# Mutations in a minibinder against glutathione gamma-glutamylcysteinyltransferase

The target is a bacterial glutathione gamma-glutamylcysteinyltransferase.

Target sequence: MADINPVYFDTEEGASLFNSADVKGHFWTICRFFISEKYLTYCGIASGVTILNSLGLEAPDEPQIYPYKMFTQDNLFTDEVLHRRRPLDVEKGGNTLEQLANILSVFDIQVDVCFADSMDVGACRNLLIETLKAPNRRVIIDFGRRTLGQKGNGHFSPLAAYHSGEDRFLLMDVARYKLPPCWVKGEMLYNAMTDIDSTSGRSRGFLVASNREVSPILPA

Starting binder sequence: GKHQQELLDTKEDAYEFAKKIGPKDSEKLRDMLYVLNRIKDVDEKRAQMKKIKEFMEEVKARQ

Modelled complex:
Amino acid sequence: MADINPVYFDTEEGASLFNSADVKGHFWTICRFFISEKYLTYCGIASGVTILNSLGLEAPDEPQIYPYKMFTQDNLFTDEVLHRRRPLDVEKGGNTLEQLANILSVFDIQVDVCFADSMDVGACRNLLIETLKAPNRRVIIDFGRRTLGQKGNGHFSPLAAYHSGEDRFLLMDVARYKLPPCWVKGEMLYNAMTDIDSTSGRSRGFLVASNREVSPILPA
Amino acid sequence: GKHQQELLDTKEDAYEFAKKIGPKDSEKLRDMLYVLNRIKDVDEKRAQMKKIKEFMEEVKARQ
Repeated sequence: MADINPVYFDTEEGASLFNSADVKGHFWTICRFFISEKYLTYCGIASGVTILNSLGLEAPDEPQIYPYKMFTQDNLFTDEVLHRRRPLDVEKGGNTLEQLANILSVFDIQVDVCFADSMDVGACRNLLIETLKAPNRRVIIDFGRRTLGQKGNGHFSPLAAYHSGEDRFLLMDVARYKLPPCWVKGEMLYNAMTDIDSTSGRSRGFLVASNREVSPILPA
Repeated sequence: GKHQQELLDTKEDAYEFAKKIGPKDSEKLRDMLYVLNRIKDVDEKRAQMKKIKEFMEEVKARQ
């Protein structure tokens, strides 16, 4: 009998999964920059800030820590980002998968939008695993909380690790005041991404962000 | 506690409800949530959440 429920990171079982997980390269820099969403509707922004910093991109000046630089949930809204989405829009309505991708594409990275309704569970799992193995890429998941047995609606958070033996992805939940990071079965994560975003009328899915021009060797 | 969980449920429900109602009501509900985010006093936050809940019930009653 397979246990399909999330395994929370700060439990004995969650810690054991981390100790034995084979794909953990992304965890270190994601953990370093892991932040809590500023508002309930800022999960996309918090996730974006986390992965931009974890990729080592040149961040804007941040006055409170001058002369150090770091992306923040405030300074992410550059003039170019403001042409696409305003802080007020996000605070009042959050983001769809494409809206978040559009924000992040301002920065010197490639952002690929992957809708769950356009791929099967196997293709999704393989792409997520291959991304987690790539040092210059990051993943943000857009998923329905109810499918994972969690209270709430649509949510964004980055992935940081994968356990091949248990087929579990480590979801670094940016609603840190609400839930710990958790290990989610691959099929359950896929099912959660098939949730329909009522704003767009499309399924959820994930973003793949790539720091430098990564040759699309497979298609080319 | 239980009371705190009901407030959390109401807040999350309000954002989802705002996506599903007419644009005038949606804008008002989103504005009430924006105000909620700026209130620092816990008793005033609780009062604002009550207003949000009451508004949601009013909108539901006339749908």

Every structure and every judgement of binding here is a computed prediction, and none has been measured.

## Helix 1 and the target's loops

The first mutant, E16N, alters a glutamate in the binder's helix 1 that rests against target Asn153 and hydrogen-bonds to target Ser198. In the prediction, the mutation seems to hurt binding, so the starting design remains the parent sequence. The mutant cannot be placed reliably on the target. Asparagine is shorter and uncharged, and the loss of either reach or charge could be responsible.

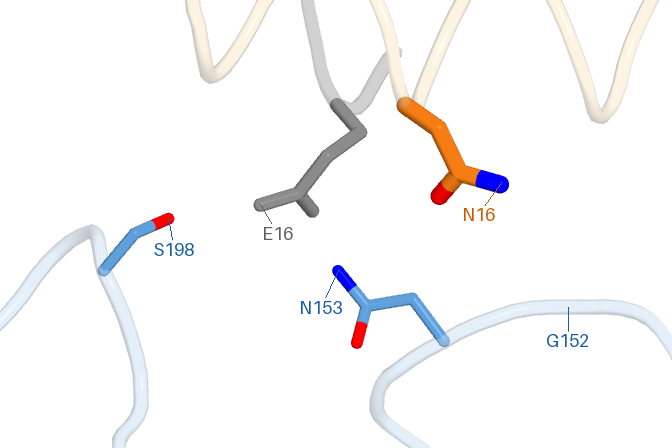
E16N, with the old side chain in gray, the new one in orange, and target Gly152, Asn153 and Ser198 in blue. Throughout, dashed lines are the polar contacts of just the one model drawn; the discussion ignores those that don't recur across predictions.

E12Q/N37Q changes a residue in each of two binder helices. Glu12 in helix 1 touches target Leu40, hydrogen-bonds to the Gly152 backbone and forms a salt bridge with Lys178, while Asn37 in helix 2 lies against target Tyr39 and hydrogen-bonds to Glu91. Predicted binding deteriorates versus the parent sequence, and no dependable pose emerges. Neutralizing position 12 precludes its salt bridge, and a longer amide at 37 may miss its partner, but the two effects cannot be separated.

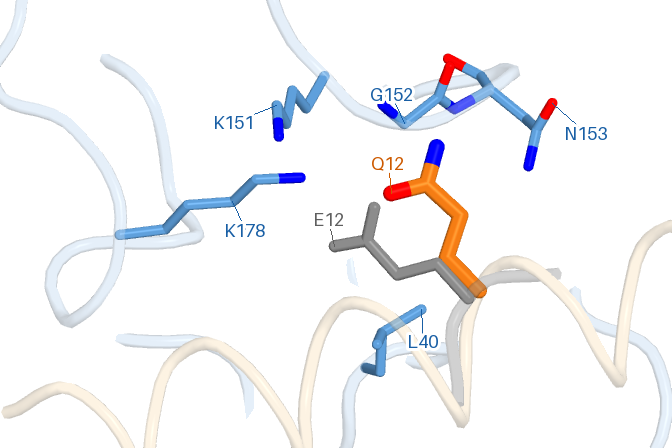
E12Q, laid onto the parent's pose, with target Leu40, Gly152 and Lys178.

Q5D/D9I concerns two helix 1 residues near target Lys151, which binder Gln5 only grazes and binder Asp9 engages through packing and a salt bridge. Introduce the pair and the result is a decline in predicted binding. The bound arrangement becomes uncertain. Isoleucine cannot pair with a lysine's charge, and the new aspartate one turn away may be poorly placed to take over.

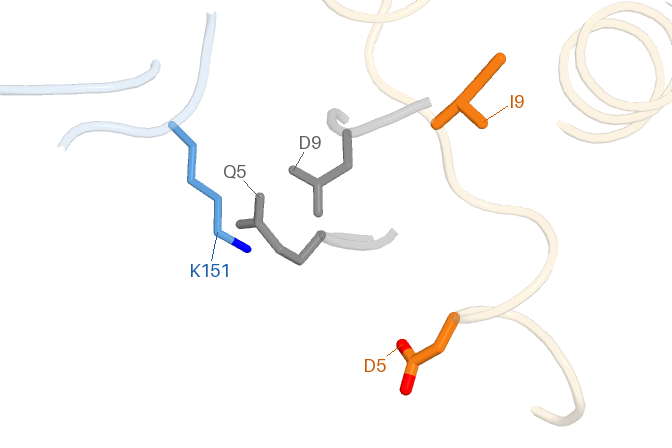
Q5D and D9I, laid onto the parent's pose, with target Lys151.

## Binder Asn37 and the ends of the helices

N37H alone replaces the binder amide that meets target Tyr39 and Glu91. With the parent sequence as reference, computed affinity decreases. No trustworthy complex is available to show new contacts. Histidine can donate a hydrogen bond, but its ring is bulkier than an amide and may not fit this site in a useful orientation.

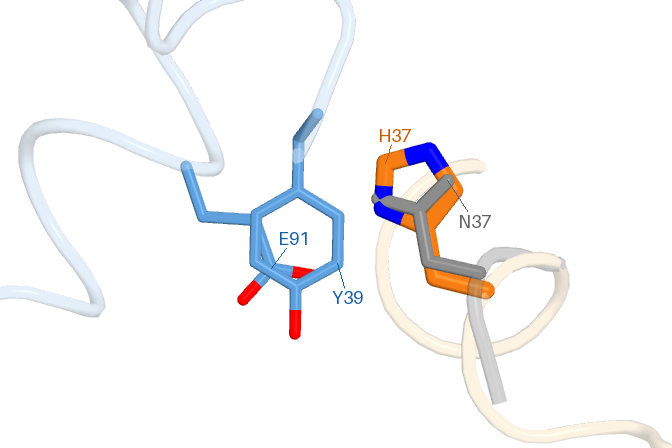
N37H with target Tyr39 and Glu91.

Q5R puts a positive charge early in helix 1, where the glutamine brushes target Lys151. Set against the parent sequence, the mutant is about equal in predicted binding and is not retained. The arginine makes no lasting contact with the target, which suggests that this position contributes little to the interface.

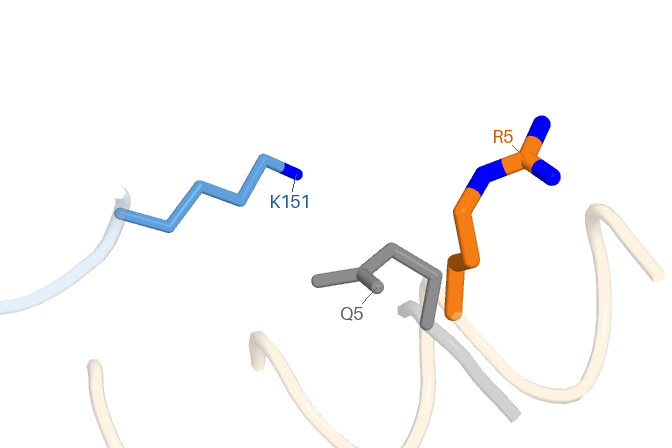
Q5R with target Lys151.

N37R substitutes a long, basic side chain for the binder asparagine beside target Tyr39 and Glu91. As modelled, it appears to weaken binding, and the binder's position is left unresolved. Although arginine could in principle pair with the glutamate, complementary charge is apparently insufficient, perhaps because the site accommodates only a short side chain.

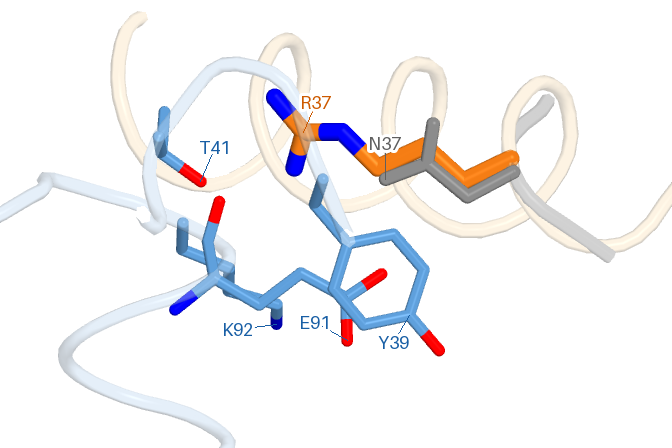
N37R, laid onto the parent's pose, with target Tyr39, Thr41, Glu91 and Lys92.

R38H/K40H alters binder Arg38, which forms a salt bridge from helix 2 to target Glu91, and binder Lys40, a loop residue with no stable target contact. Predicted binding improves, and this mutant becomes the parent sequence. His38 both hydrogen-bonds to and lies against target Glu91, while His40 finds no steady partner. A compact polar ring may suit the glutamate better than a flexible arginine does, though neither mutation is tested alone.

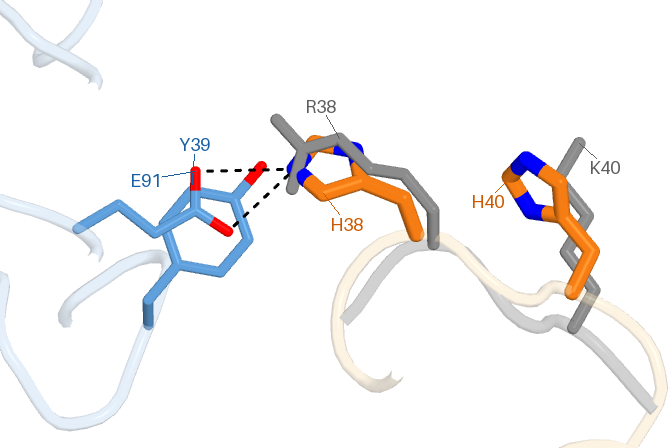
R38H and K40H with target Tyr39 and Glu91.

## Polar and aromatic positions along helices 1 and 2

E16D shortens binder Glu16, which in the new parent sequence has only a glancing contact with target Asn153. Introducing it produces no appreciable shift in predicted binding, and the glutamate stays. Asp16 settles against Asn153. Side-chain length therefore seems to matter little here, provided the carboxylate is kept.

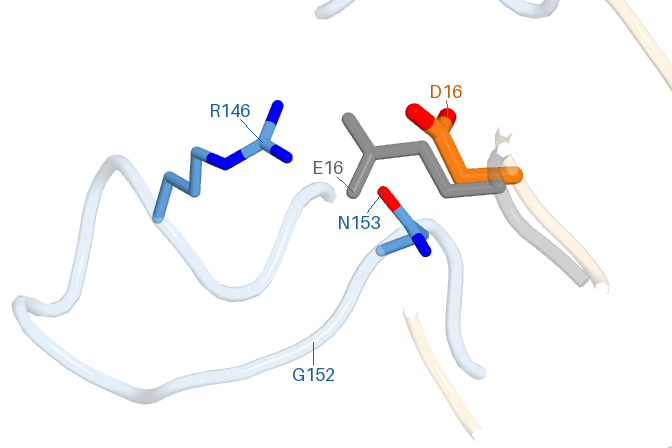
E16D with target Arg146, Gly152 and Asn153.

E16Q keeps the length of that same glutamate beside target Asn153 but removes its charge. Modelled affinity falls sharply relative to the parent sequence, and no convincing pose is found. Both amides tried at position 16 fare worse while both acids are tolerated, which points to negative charge as the useful property. Attraction to nearby target Arg146 is a possible explanation.

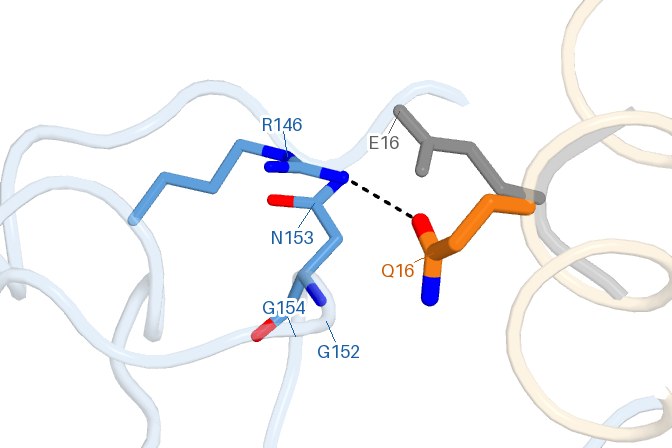
E16Q with target Arg146, Gly152, Asn153 and Gly154.

E12Q/R30E neutralizes binder Glu12, which contacts target Leu40 and pairs with Lys178, and reverses the charge of binder Arg30 in helix 2, which lies along target Lys92 and hydrogen-bonds to its backbone. Compared with the parent sequence, the mutant is far inferior in predicted binding. Its placement is uncertain. Glutamate might attract the lysine but cannot donate arginine's hydrogen bond, and the salt bridge from position 12 is forfeited too, so either mutation could contribute.

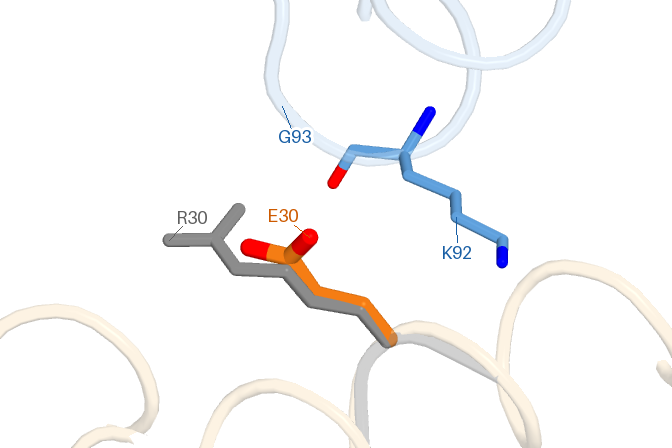
R30E, laid onto the parent's pose, with target Lys92 and Gly93.

N37Y places a large aromatic ring where binder Asn37 still touches target Tyr39 and hydrogen-bonds to Glu91. The mutation seems to hurt predicted binding severely, leaving no reliable view of its contacts. Histidine, arginine and tyrosine differ in chemistry but are all larger than asparagine, so limited room is the simplest inference.

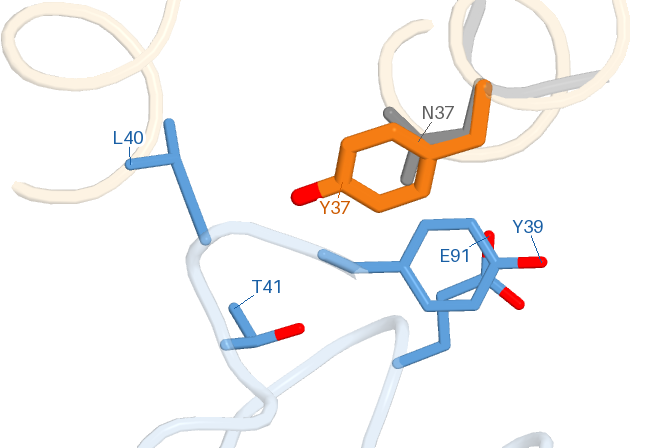
N37Y, laid onto the parent's pose, with target Tyr39, Leu40, Thr41 and Glu91.

D9Y/H38F brings aromatic residues to two polar sites, where binder Asp9 touches and pairs with target Lys151 and binder His38 touches and hydrogen-bonds to target Glu91. Computed binding deteriorates greatly versus the parent sequence, with no well-defined complex. Tyrosine lacks aspartate's charge and phenylalanine lacks histidine's ring nitrogens, so each plausibly deprives a charged target residue of a partner.

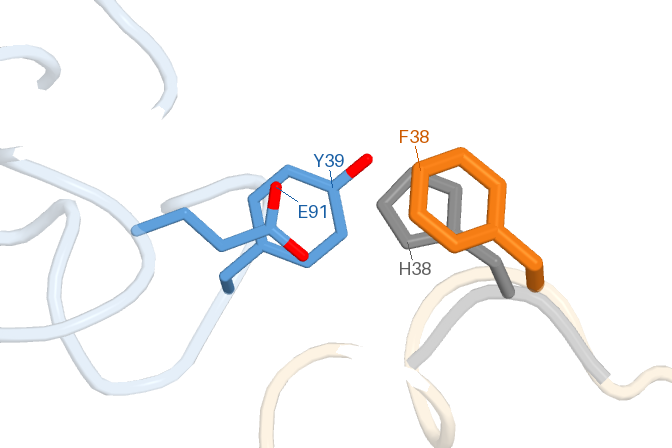
H38F, laid onto the parent's pose, with target Tyr39 and Glu91.

Y15R replaces the helix 1 tyrosine that sits against target Leu40 and Thr41. Make this substitution and predicted binding declines steeply. The binder can no longer be positioned with confidence. A broad ring probably covers this partly nonpolar patch in a way that a flexible, charged arginine cannot.

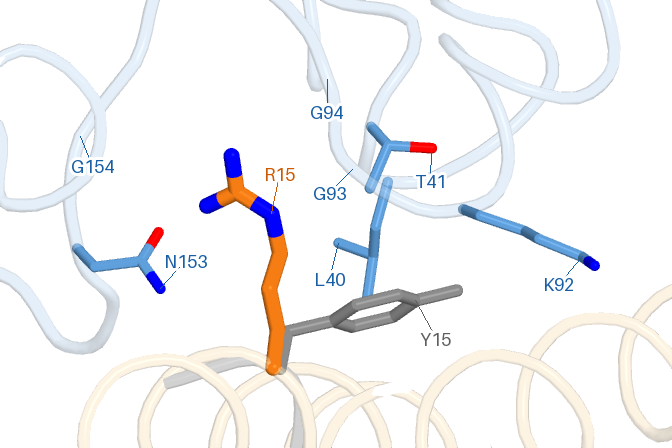
Y15R, laid onto the parent's pose, with target residues including Leu40, Thr41, Lys92 and Asn153.

## Helix 3 and the interface tyrosines

K45Q removes a positive charge from the binder's helix 3, where the lysine has no persistent target contact. With the parent sequence as reference, predicted affinity increases greatly, and the mutation is carried forward. Gln45 has no steady contact either. Elsewhere, binder Leu8 now meets target Leu40, and binder Asp9 loses its packing against Lys151. These small changes do not readily explain so large a gain; an indirect effect of net charge or helix arrangement is possible.

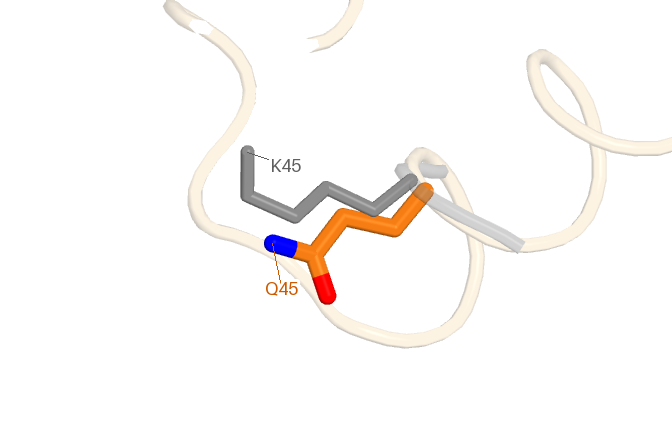
K45Q, with no target residue close enough to be drawn.

Y15F/D31E removes the hydroxyl from binder Tyr15, over target Leu40 and Thr41, and lengthens binder Asp31, which forms a salt bridge from helix 2 to target Lys92. Set against the new parent sequence, the mutant is inferior in modelled binding. Glu31 keeps the salt bridge, but Phe15 retains only Thr41. Binder Leu8 and Lys11 also lose target Leu40, while binder Glu16 gains a hydrogen bond to Asn153. Poorer coverage of Leu40 is a likely cause, although it cannot be assigned to one mutation.

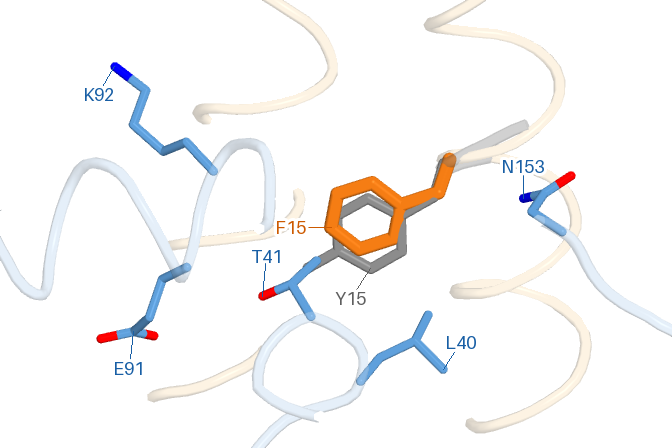
Y15F with target residues including Leu40, Thr41 and Asn153.

Y34R exchanges the helix 2 tyrosine that leans on target Leu88 and Glu91. According to the prediction, it seems to impair binding. Arg34 nevertheless touches both residues as well as target Lys92, binder Asp13 gains a salt bridge to target Lys151, and binder Tyr15 gains a hydrogen bond to the Glu91 backbone. The contacts thus do not account for the decline, though an aromatic ring may cover this helical surface more favorably than arginine does.

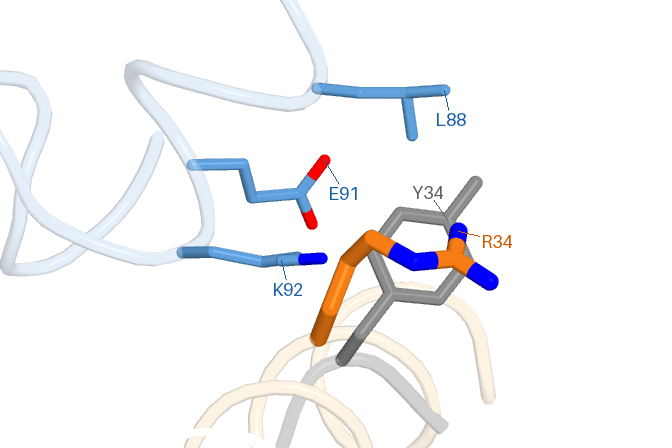
Y34R with target Leu88, Glu91 and Lys92.

## Positions facing target Asn153 and Glu91

K19D reverses the charge of binder Lys19 in helix 1, which lies close to the similarly positive target Arg204. Predicted binding improves greatly, and the mutant becomes the parent sequence. Asp19 hydrogen-bonds to target Asn153, and binder Asp13 forms a salt bridge with target Lys151. Relief of repulsion and the new hydrogen bond probably both help. The Asp13 bridge also appears with Y34R, so it does not by itself ensure a gain.

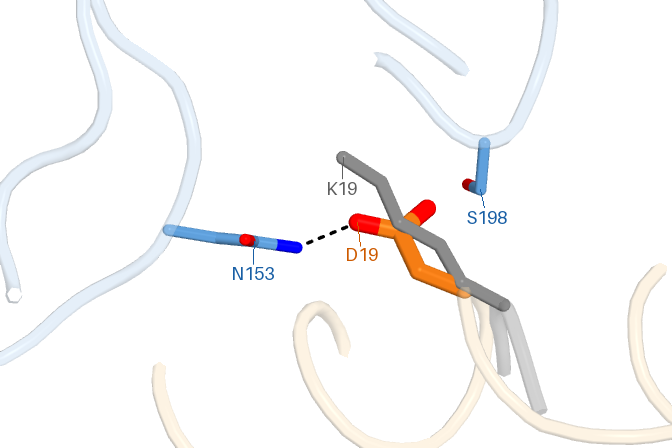
K19D with target Asn153 and Ser198.

D19S/H38W changes binder Asp19, with its hydrogen bond to target Asn153, and binder His38, which rests on and hydrogen-bonds to target Glu91. Introducing both brings a large decline in predicted binding, and the parent sequence is kept. The mutant has no credible pose. Serine gives up charge and reach, and tryptophan may be too bulky beside Glu91, but their separate shares are unknown.

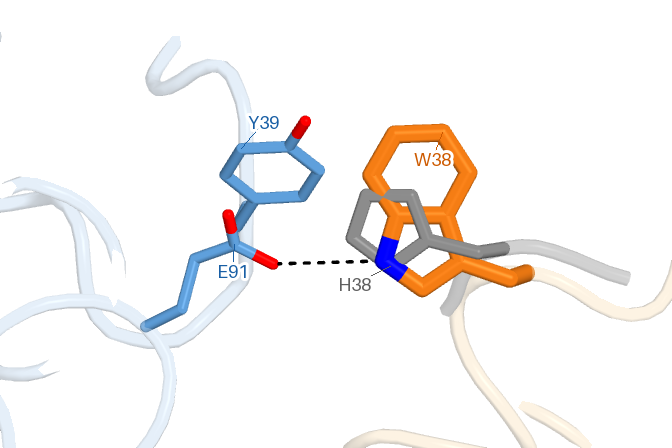
H38W with target Tyr39 and Glu91.

## The interface as a whole

The best design overall carries K19D/R38H/K40H/K45Q. It is predicted to bind far better than the starting design, and its interface is modelled with confidence.

Final binder sequence: GKHQQELLDTKEDAYEFADKIGPKDSEKLRDMLYVLNHIHDVDEQRAQMKKIKEFMEEVKARQ

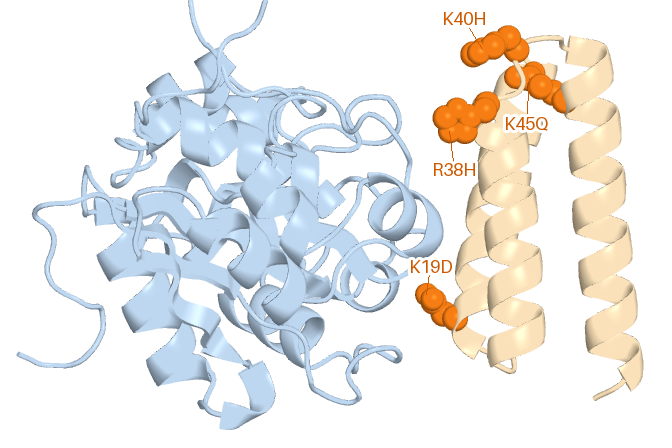
The whole final complex, with the target in pale blue, the binder in pale orange and the side chains that differ from the start as orange spheres.

The predictions favor an acidic face on helix 1, opposite the target's basic residues. Binder Asp9, Glu12 and Asp13 pair with target Lys151, with Glu12 also reaching target Lys178; binder Glu16 pairs with target Arg146, and binder Asp19 hydrogen-bonds to target Asn153. The clearest evidence is for an acid of either length at 16 and aspartate over lysine at 19. Alongside these, binder Leu8, Lys11 and Tyr15 cover target Leu40.

On helix 2, the favored design holds target Lys92 with Arg30 and Asp31, lays Tyr34 across target Leu88, Glu91 and Lys92, and offers Glu91 compact hydrogen-bonding partners in Asn37 and His38. Away from the interface, glutamine is preferred to lysine at binder position 45.

The predictions disfavor a neutral amide at binder position 16, a larger side chain at 37, and arginine in place of Tyr15 or Tyr34. Less certainly, since the evidence comes from paired mutations, they also argue against removing the acids at 9 and 12, reversing the charge at 30, or placing a large hydrophobic ring at 38.